The target was bacterial adenylate kinase.

Target sequence: MIILIAGDTHTGKTILAQKLLEKYKYPYLSIDHLKMGLIRSGQCKLSADSNDMELTNYLWPIVREIIKTCIENSQNMIIEGCYIPFDWEKDFTNEYMKQIQYICLIFSQEYIKHNFQNILKYENIIEKIQS

Starting minibinder sequence: MKVSKERLRVLFRDMPVPSYDPEIALDLVNVMLEIKGLPELTKEEFEEVLKLMEELGFPPSDDRTFIGGPANFTDEQLKKFGFESKEELLQ

The two are predicted to dock like this:
Amino acid sequence: MIILIAGDTHTGKTILAQKLLEKYKYPYLSIDHLKMGLIRSGQCKLSADSNDMELTNYLWPIVREIIKTCIENSQNMIIEGCYIPFDWEKDFTNEYMKQIQYICLIFSQEYIKHNFQNILKYENIIEKIQS
Amino acid sequence: MKVSKERLRVLFRDMPVPSYDPEIALDLVNVMLEIKGLPELTKEEFEEVLKLMEELGFPPSDDRTFIGGPANFTDEQLKKFGFESKEELLQ
């Protein structure tokens, strides 16, 4: 089974992925680590500061094929990042889709206004883990 | 209904999850409830929410259990869950 976690920066997706890793004991892949690995190795000509659409168009085909390979080999994985297109389902048949559990973390502007301290808590944890 | 508004906000606003397995969907929701410091849903509570969603016209899509997002509900449908409107849900 693949647990695919999407969300914008500061949505708490890394904390959710870590809690799920503790529960399921699945291998973890950060799309951000893949991005930095490809850029720093010279395989990707984009920069870390390139726009999200360019980064998604480059990274998603690689992540997509990793997902398919894991499913074909009966391997479990948690995959987390903000470079997952909203139309990601179009790239999979129903056979693959039955093995993918998708989660998208979205915060409304109203939610942000009422839960500011909780958002700061998640940002501080994410920043410490990423640094 | 038995499930509080705050826990329903996690399901409908924060973590809309389509799933082929309701037990996996419940596990994912309960991890998010834990992160937010809220009580876990029991299997009975979760099945009650799913039953009401189905009665309101949100059947499984392609054998998937759909846990809806706020865009999928009308204000009248949200009243069945105890919200006056989508604006109240998104608070």
């Amino acid at each position: 089974m693949i647990i695919l976690i999407a969300g914008d920066t500061h949505t708490g997706k890394t904390i959710l992925a870590q809690k799920l890793l503790e529960k399921y004991k699945y291998p973890y892949l950060s799309i951000d680590h893949l991005k930095m690995g490809l850029i720093r190795s010279g395989q990707c000509k984009l920069s870390a500061d390139s726009n999200d659409m360019e980064l998604t168009n480059y990274l998603w085909p690689i992540v997509r094929e990793i997902i398919k390979t894991c499913i074909e080999n009966s391997q479990n994985m948690i995959i987390e990042g903000c470079y997952i297109p909203f139309d990601w389902e179009k790239d999979f048949t129903n056979e693959y889709m039955k093995q993918i559990q998708y989660i998208c973390l979205i915060f409304s502007q109203e939610y942000i206004k009422h839960n500011f301290q909780n958002i700061l808590k998640y940002e501080n944890i994410i920043e410490k883990i990423q640094s | 209904m038995k499930v509080s508004k705050e826990r329903l906000r996690v399901l409908f606003r924060d973590m809309p999850v389509p799933s082929y397995d309701p037990e996996i969907a419940l596990d994912l929701v309960n991890v998010m409830l834990e992160i937010k410091g809220l009580p876990e849903l029991t299997k009975e509570e979760f099945e009650e929410v799913l039953k009401l969603m189905e009665e309101l016209g949100f059947p499984p899509s392609d054998d998937r259990t759909f846990i809806g997002g706020p865009a999928n509900f009308t204000d009248e449908q949200l009243k069945k869950f105890g919200f006056e409107s989508k604006e109240e849900l998104l608070q």

Every structure and every verdict on binding here came from a computed prediction of the interface, not from measurement.

## Design 1: I24G

The substitution I24G, in the binder's second helix, was predicted to bind worse than the starting design. Ile24 had rested against the target's Met1 and Gln101, and the variant could not be placed reliably. Glycine removes that packing surface and tends to destabilize helices, so either effect may have contributed.

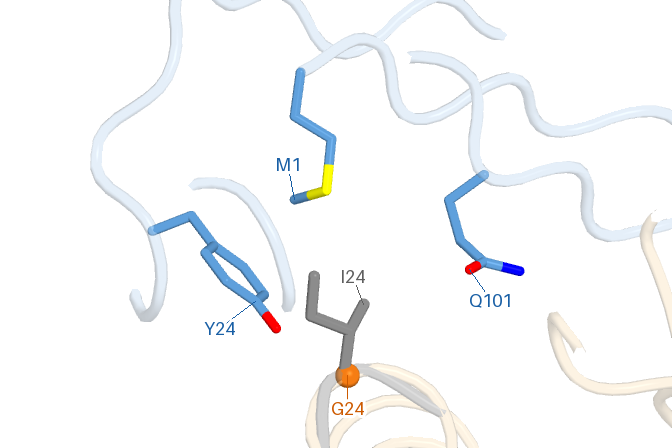
I24G laid onto the earlier pose near target Met1, Tyr24 and Gln101, with the old side chain gray, the new residue orange and the target's residues blue. Only one of the repeated predictions is pictured each time, with dashes for its possible hydrogen bonds; only those that persist from model to model count as bonds in the text.

## Design 2: Y20G and Q91K

With Y20G and Q91K, both in loops, predicted affinity fell. The binder's Tyr20 had lain against the target's Met97 and Lys98, whereas its terminal Gln91 had no lasting contact. No dependable pose emerged. Losing the aromatic ring seemed the likelier cause, though the substitutions were not tested separately.

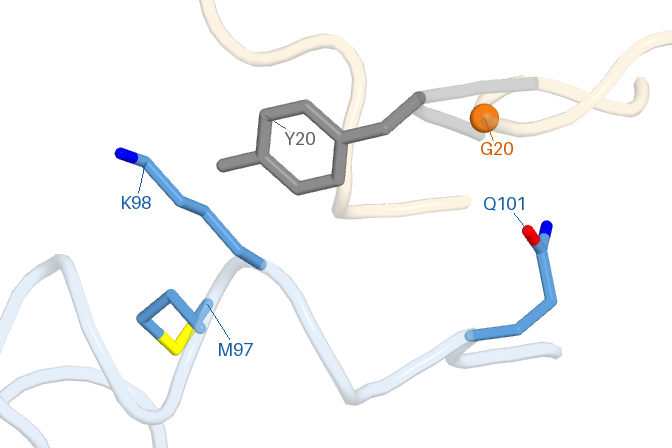
Y20G beside target Met97, Lys98 and Gln101.

## Design 3: D27E and L90V

D27E with L90V was predicted to be neutral, and the starting design remained the running best. In the binder's second helix, Asp27 had packed against and formed a salt bridge with target Lys23, while hydrogen bonding to target Tyr24. In a shifted pose, glutamate kept the packing and hydrogen bond but lost the bridge, suggesting that it was dispensable. In the fifth helix, binder position 90 traded a glancing contact with target Tyr111 for packing against target Phe116.

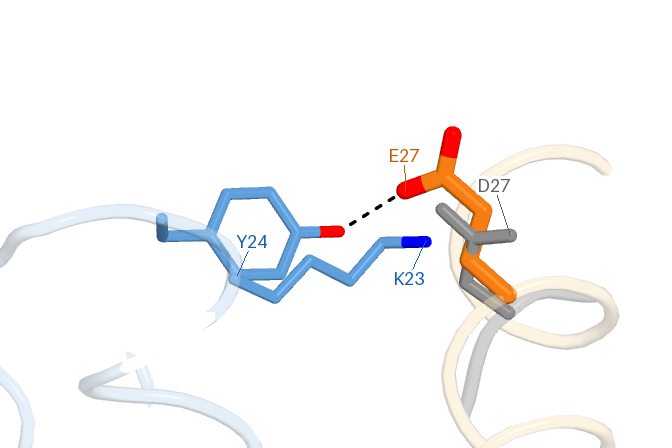
D27E beside target Lys23 and Tyr24.

## Design 4: R64T and L90G

Together, R64T and L90G were expected to hurt binding. The binder's loop residue Arg64 had formed a salt bridge with target Glu89, and its Leu90 had only grazed target Tyr111. The variant's placement was uncertain. Threonine cannot supply the charge pair and glycine may have loosened the fifth helix, so either could have been responsible.

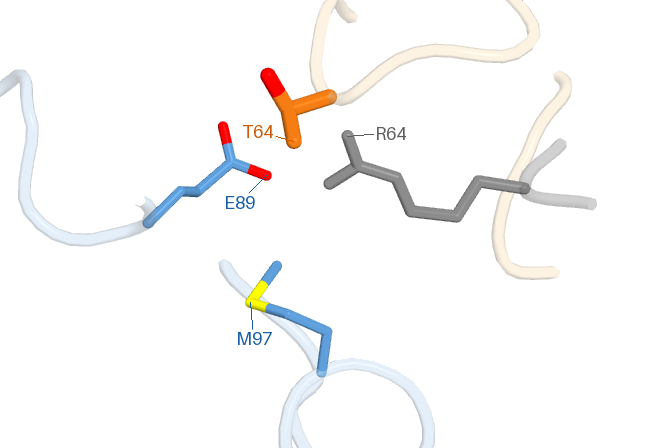
R64T laid onto the earlier pose near target Glu89 and Met97.

## Design 5: D14K and Y20W

The design carrying D14K and Y20W was predicted to bind worse. Asp14, in the binder's first helix, had skimmed the target from Cys104 to Phe107, while binder Tyr20 had leaned on target Met97 and Lys98. Without a trustworthy pose, a poor fit of the larger tryptophan could not be distinguished from a cost of reversing the charge.

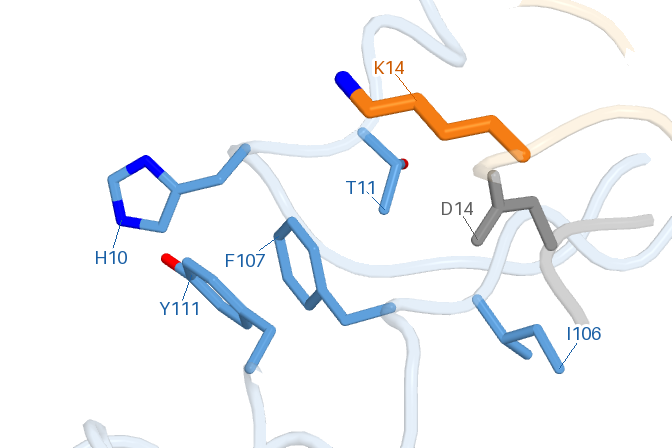
D14K near target His10, Thr11, Ile106, Phe107 and Tyr111.

## Design 6: P18N

Predicted affinity rose with P18N, in the binder's first strand, and this design became the running best. Proline had made a backbone hydrogen bond to target Gln101. Asparagine instead hydrogen bonded to target Glu89, packed against target Tyr102 and paired with its backbone. The pose shifted, and binder Pro16 gained a backbone-to-backbone hydrogen bond with target Cys104. Proline lacks an amide hydrogen, so replacing it probably let the binder's strand pair more fully with the target's.

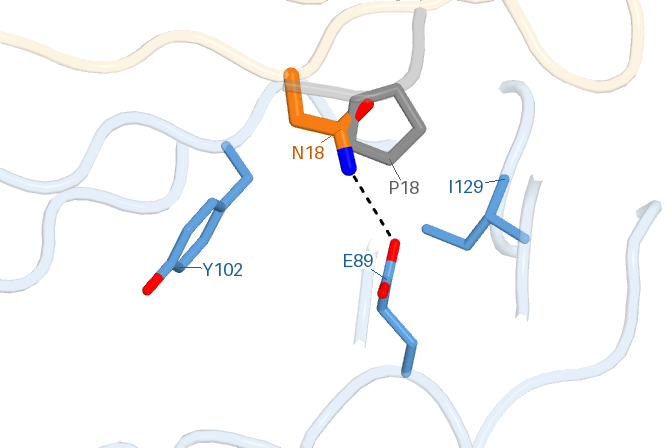
P18N near target Glu89, Tyr102 and Ile129.

## Design 7: A71S

A71S left predicted affinity about the same and was not kept. The binder's loop residue Ala71 had touched target Ile119, whereas the more polar serine found no consistent partner. That small hydrophobic contact apparently contributed little.

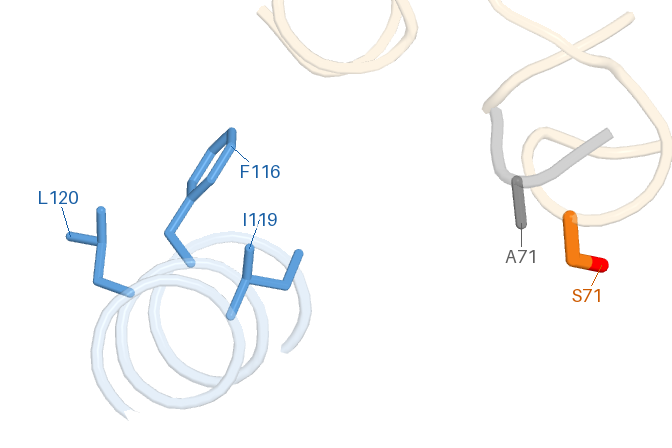
A71S near target Phe116, Ile119 and Leu120.

## Design 8: M15L and S19T

Two substitutions in the binder's first strand, M15L and S19T, were predicted to be deleterious. Methionine had reached the target's Leu16, Ile103 and Leu105, but leucine met only Ile103. Threonine preserved serine's hydrogen bond to target Gln101 and added packing there. Leucine's shorter reach offered a plausible explanation, although a cost from threonine could not be excluded.

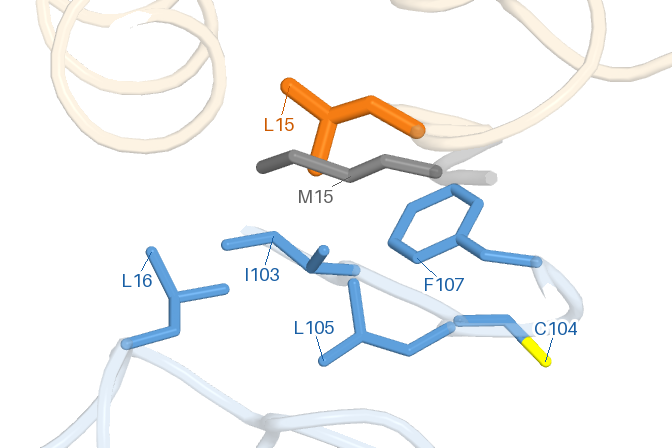
M15L near target Leu16, Ile103, Cys104, Leu105 and Phe107.

## Design 9: P59E and K86F

Combining P59E and K86F lowered predicted affinity. The binder's Pro59, in a loop, had no persistent contact, and Lys86, in its fifth helix, had merely brushed target Phe116. The variant yielded no reliable pose, and these sparse earlier contacts did not explain the result.

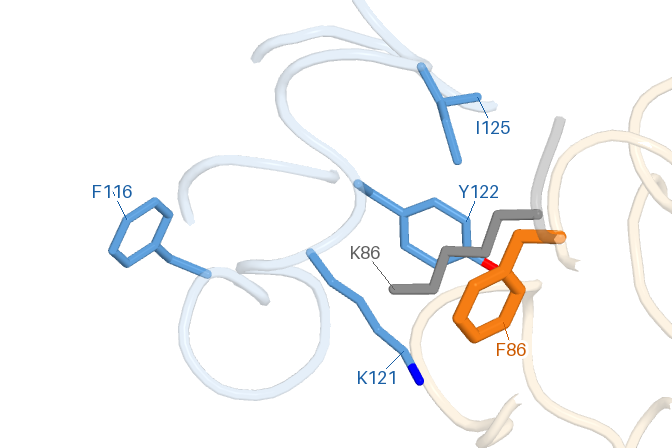
K86F near target Phe116, Lys121, Tyr122 and Ile125.

## Design 10: P16V and N72A

With P16V and N72A, the design was predicted to bind far better, and both joined P18N in the running best. Valine kept the binder strand's backbone hydrogen bond with target Cys104 but lost proline's packing against target Ile106. In a binder loop, alanine gave up asparagine's faint contacts with target Tyr122, Glu123 and Ile126. Binder Val31 also lost contact with target Leu20.

The contacts alone did not account for the gain. Valine suits a strand much better than proline and may have stabilized the pairing, but its effect was not isolated from that of N72A.

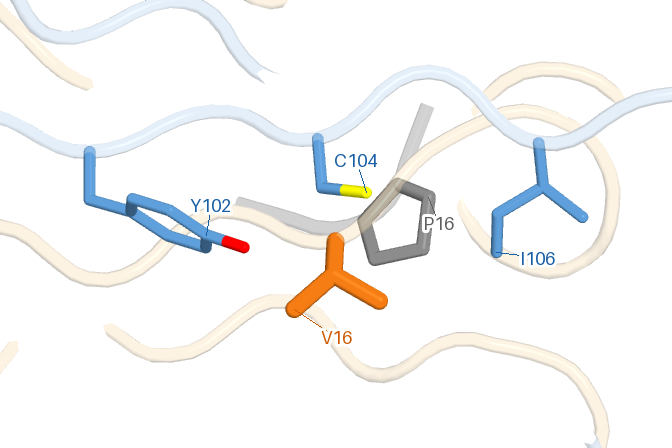
P16V beside target Tyr102, Cys104 and Ile106.

## Design 11: D14P and L28D

Predicted affinity fell sharply with D14P and L28D. By now binder Asp14 shared a backbone hydrogen bond with target Ile106, while Leu28, in the binder's second helix, sat against target Leu20 and Ile103. The variant had no credible placement. Proline could have disrupted the backbone pairing, and aspartate would have put a charge against a hydrophobic patch.

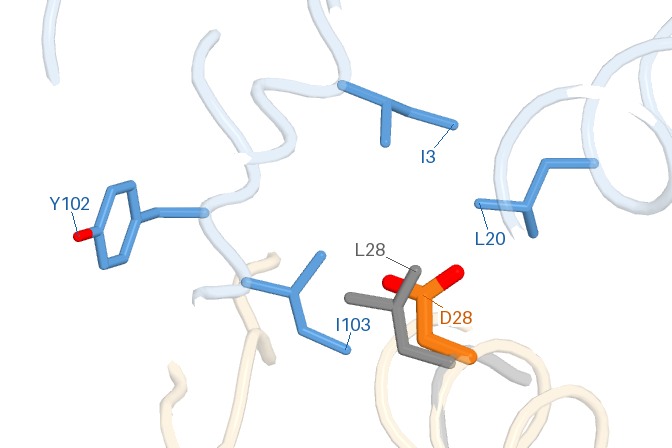
L28D laid onto the earlier pose near target Ile3, Leu20, Tyr102 and Ile103.

## Design 12: D27N and A72R

D27N and A72R were expected to make little difference, and neither was retained. Asparagine kept the packing against target Lys23 and the hydrogen bond to target Tyr24, without the salt bridge. The new loop arginine found no steady partner. As the pose shifted, binder Arg64 exchanged its salt bridge with target Glu89 for a hydrogen bond to the backbone of target Ile100. Neither bridge appeared essential.

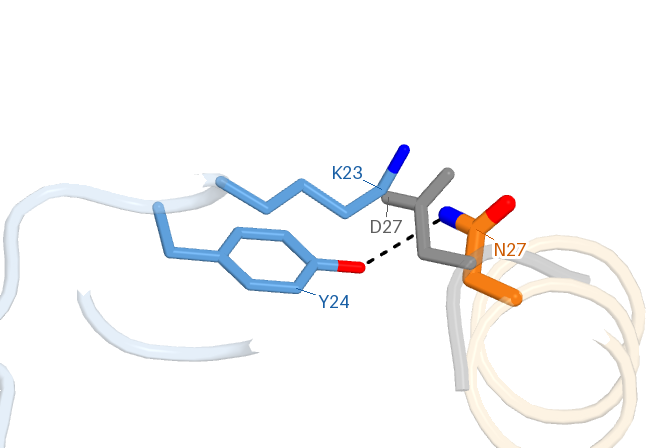
D27N beside target Lys23 and Tyr24.

## Design 13: L56A and F73M

L56A, in the third helix, and F73M, in a loop, were together predicted to be beneficial and entered the running best. Neither position held a stable target contact before or after. The pose moved, however, bringing binder Val16 against target Tyr102 and binder Pro70 against target Ile106. The benefit was presumably indirect, perhaps through repacking within the binder, and could not be assigned to either substitution.

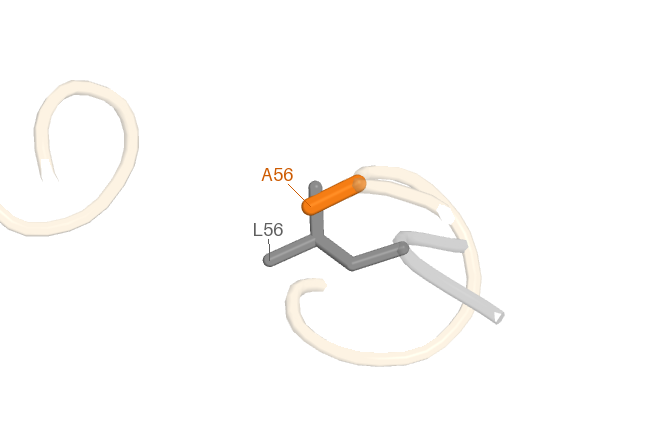
L56A, with no target residue close enough to be drawn.

## Design 14: N18I and R64E

Predicted affinity held about level with N18I and R64E, leaving the running best unchanged. Isoleucine kept the backbone pairing with target Tyr102 and packed against target Trp88, Glu89 and Tyr102, but lost the hydrogen bond to Glu89. Binder Arg64 no longer had a steady contact, and its replacement formed a salt bridge with target Lys121 while approaching the like-charged target Glu89.

The pose shifted, adding peripheral packing but losing the contacts gained in design 13. Gains and losses may have cancelled, or the backbone pairing at position 18 may have mattered more than its side chain.

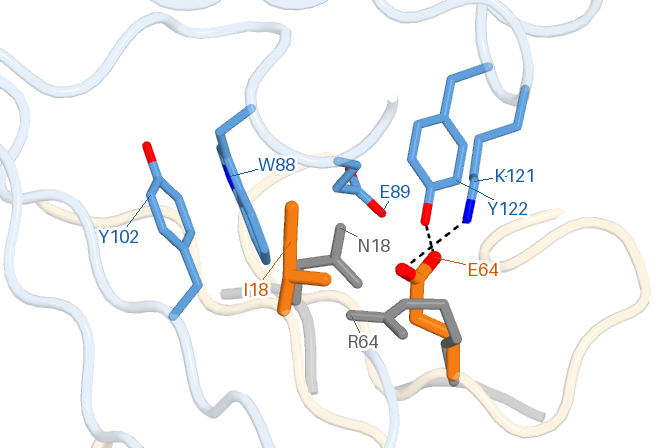
N18I and R64E, with the old binder laid onto the new pose, near target Trp88, Glu89, Tyr102, Lys121 and Tyr122.

## Design 15: M15S

On its own, M15S was expected to hurt. In the running best, this strand methionine only grazed target Cys104 and Ile106, whereas serine packed against target Ile103, so the local contacts did not explain the decline. Although new contacts formed elsewhere, binder Val16 lost target Tyr102 and binder Tyr20 lost target Met97. The small polar residue may have changed how the strand was seated.

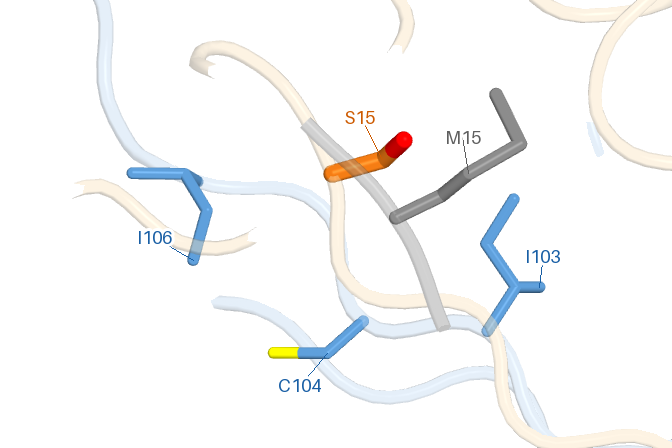
M15S beside target Ile103, Cys104 and Ile106.

## Design 16: D14K and D27E

Pairing D14K with D27E gave a design predicted to bind worse. Lysine preserved the backbone hydrogen bond with target Ile106, and glutamate again kept its contacts with target Lys23 and Tyr24 except for the salt bridge. In the shifted pose, binder Tyr20 moved from target Met97 to Gln99 and Gln101, and the packing gained in design 13 disappeared. D27E had been tolerated in design 3, making D14K the likelier cause, though the background differed.

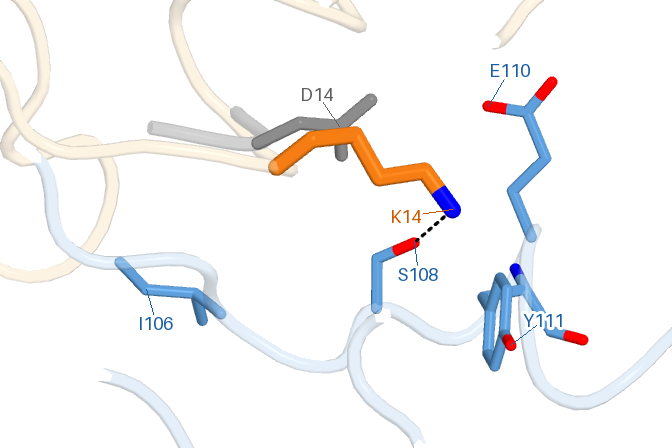
D14K near target Ile106, Ser108, Glu110 and Tyr111.

## Design 17: R13E and E34A

R13E with E34A was predicted to be strongly deleterious. Binder position 13, in the first helix, only skimmed target Ile106 with either side chain. Glu34, in the binder's second helix, had packed against target Lys19 and formed a salt bridge with it, and alanine did neither. The pose also shifted, shedding packing against target Met97, Tyr102 and Ile106. Losing the hold on Lys19 was the most direct explanation, but the charge reversal may have contributed.

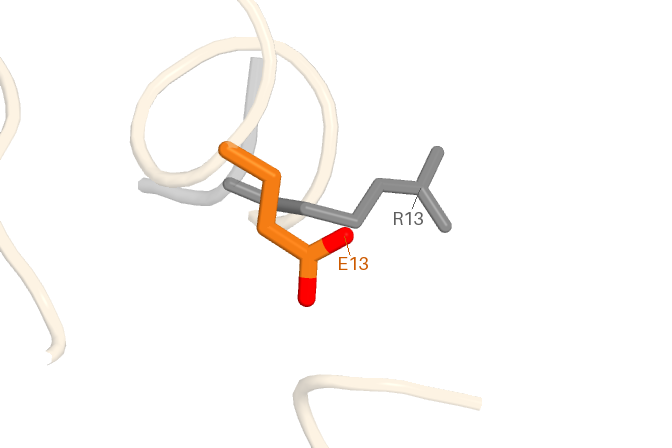
R13E, with the old binder laid onto the new pose and no target residue close enough to be drawn.

## Design 18: S19E and I35V

A large fall in predicted affinity followed S19E and I35V. In the binder's strand, glutamate replaced serine's hydrogen bond to target Gln101 with packing there and a bond to the backbone of target Tyr102. In the second helix, binder Ile35 had spanned target Ile15, Leu16 and Lys19, but the shorter valine reached only Ile15. The pose moved, and binder Val16 and Asn18 stopped packing against target Tyr102. Both helix and strand may therefore have fitted less well, despite new contacts elsewhere.

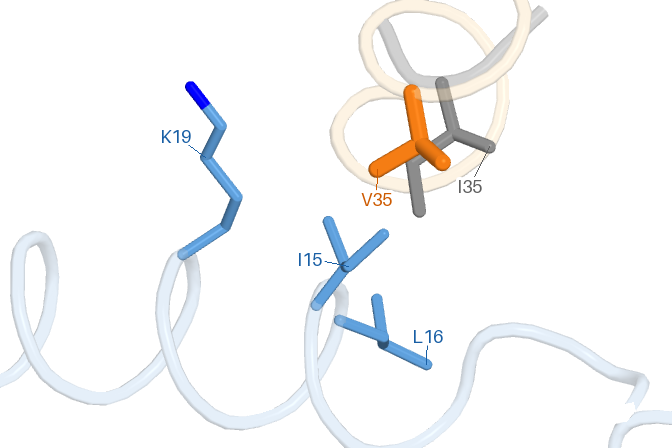
I35V beside target Ile15, Leu16 and Lys19.

## Design 19: D27M and L90I

The design with D27M and L90I was predicted to bind worse. Methionine lay against target Leu20, Lys23 and Tyr24 but lost aspartate's salt bridge and hydrogen bond. Binder position 90, previously without a steady contact, gained a backbone hydrogen bond to target Gln109 and packing against target Ile112, while a shift in pose separated binder Pro70 from target Ile106. Glutamate and asparagine had both preserved the bond to target Tyr24, so its loss was a plausible, unisolated cause.

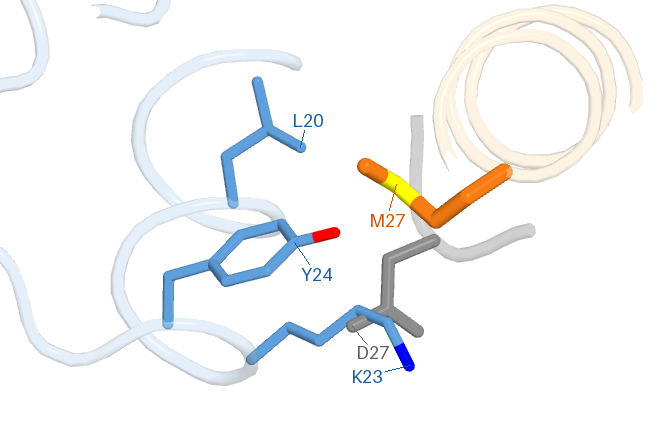
D27M beside target Leu20, Lys23 and Tyr24.

## The overall best and what the predictions favored

Design 13 was the overall best, carrying P16V, P18N, L56A, N72A and F73M. It had a confidently modelled interface and was predicted to bind far better than the starting design.

Final sequence: MKVSKERLRVLFRDMVVNSYDPEIALDLVNVMLEIKGLPELTKEEFEEVLKLMEEAGFPPSDDRTFIGGPAAMTDEQLKKFGFESKEELLQ

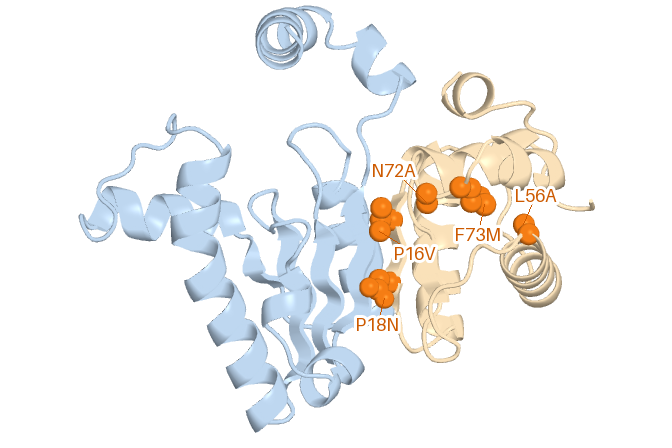
The whole final complex, with the target pale blue, the binder pale orange and the side chains that differ from the start as orange spheres.

The predictions favored a binder whose backbone at positions 14, 16 and 18 paired with the target's Ile106, Cys104 and Tyr102, respectively. Designs without proline at these positions fared best, with valine at 16 and asparagine at 18, where isoleucine also appeared acceptable. Binder Val17 packed against target Ile103. The preferred neighbors were aspartate at 14, methionine at 15, a small hydrogen-bonding serine at 19 for target Gln101, and tyrosine at 20 against target Met97 and Lys98.

The binder's second helix carried most of the remaining interface. Its hydrophobic Ile24, Leu28, Val31, Met32 and Ile35 covered a target surface including Met1, Ile15, Leu16, Leu20, Ile103 and Leu105. Alongside them, the predictions favored glutamate at 34 for target Lys19 and a side chain at 27, not necessarily charged, able to hydrogen bond to target Tyr24. Binder Ala56, Ala72 and Met73 came with predicted gains despite having no steady target contact.

The predictions argued against shrinking the binder's Met15, Tyr20, Ile24 or Ile35, placing a charge at 28, removing the acid at 34, or reversing the charge at 13 or 14. Of these warnings, only those for positions 15 and 24 rested on single substitutions, and the rest were inferred from pairs.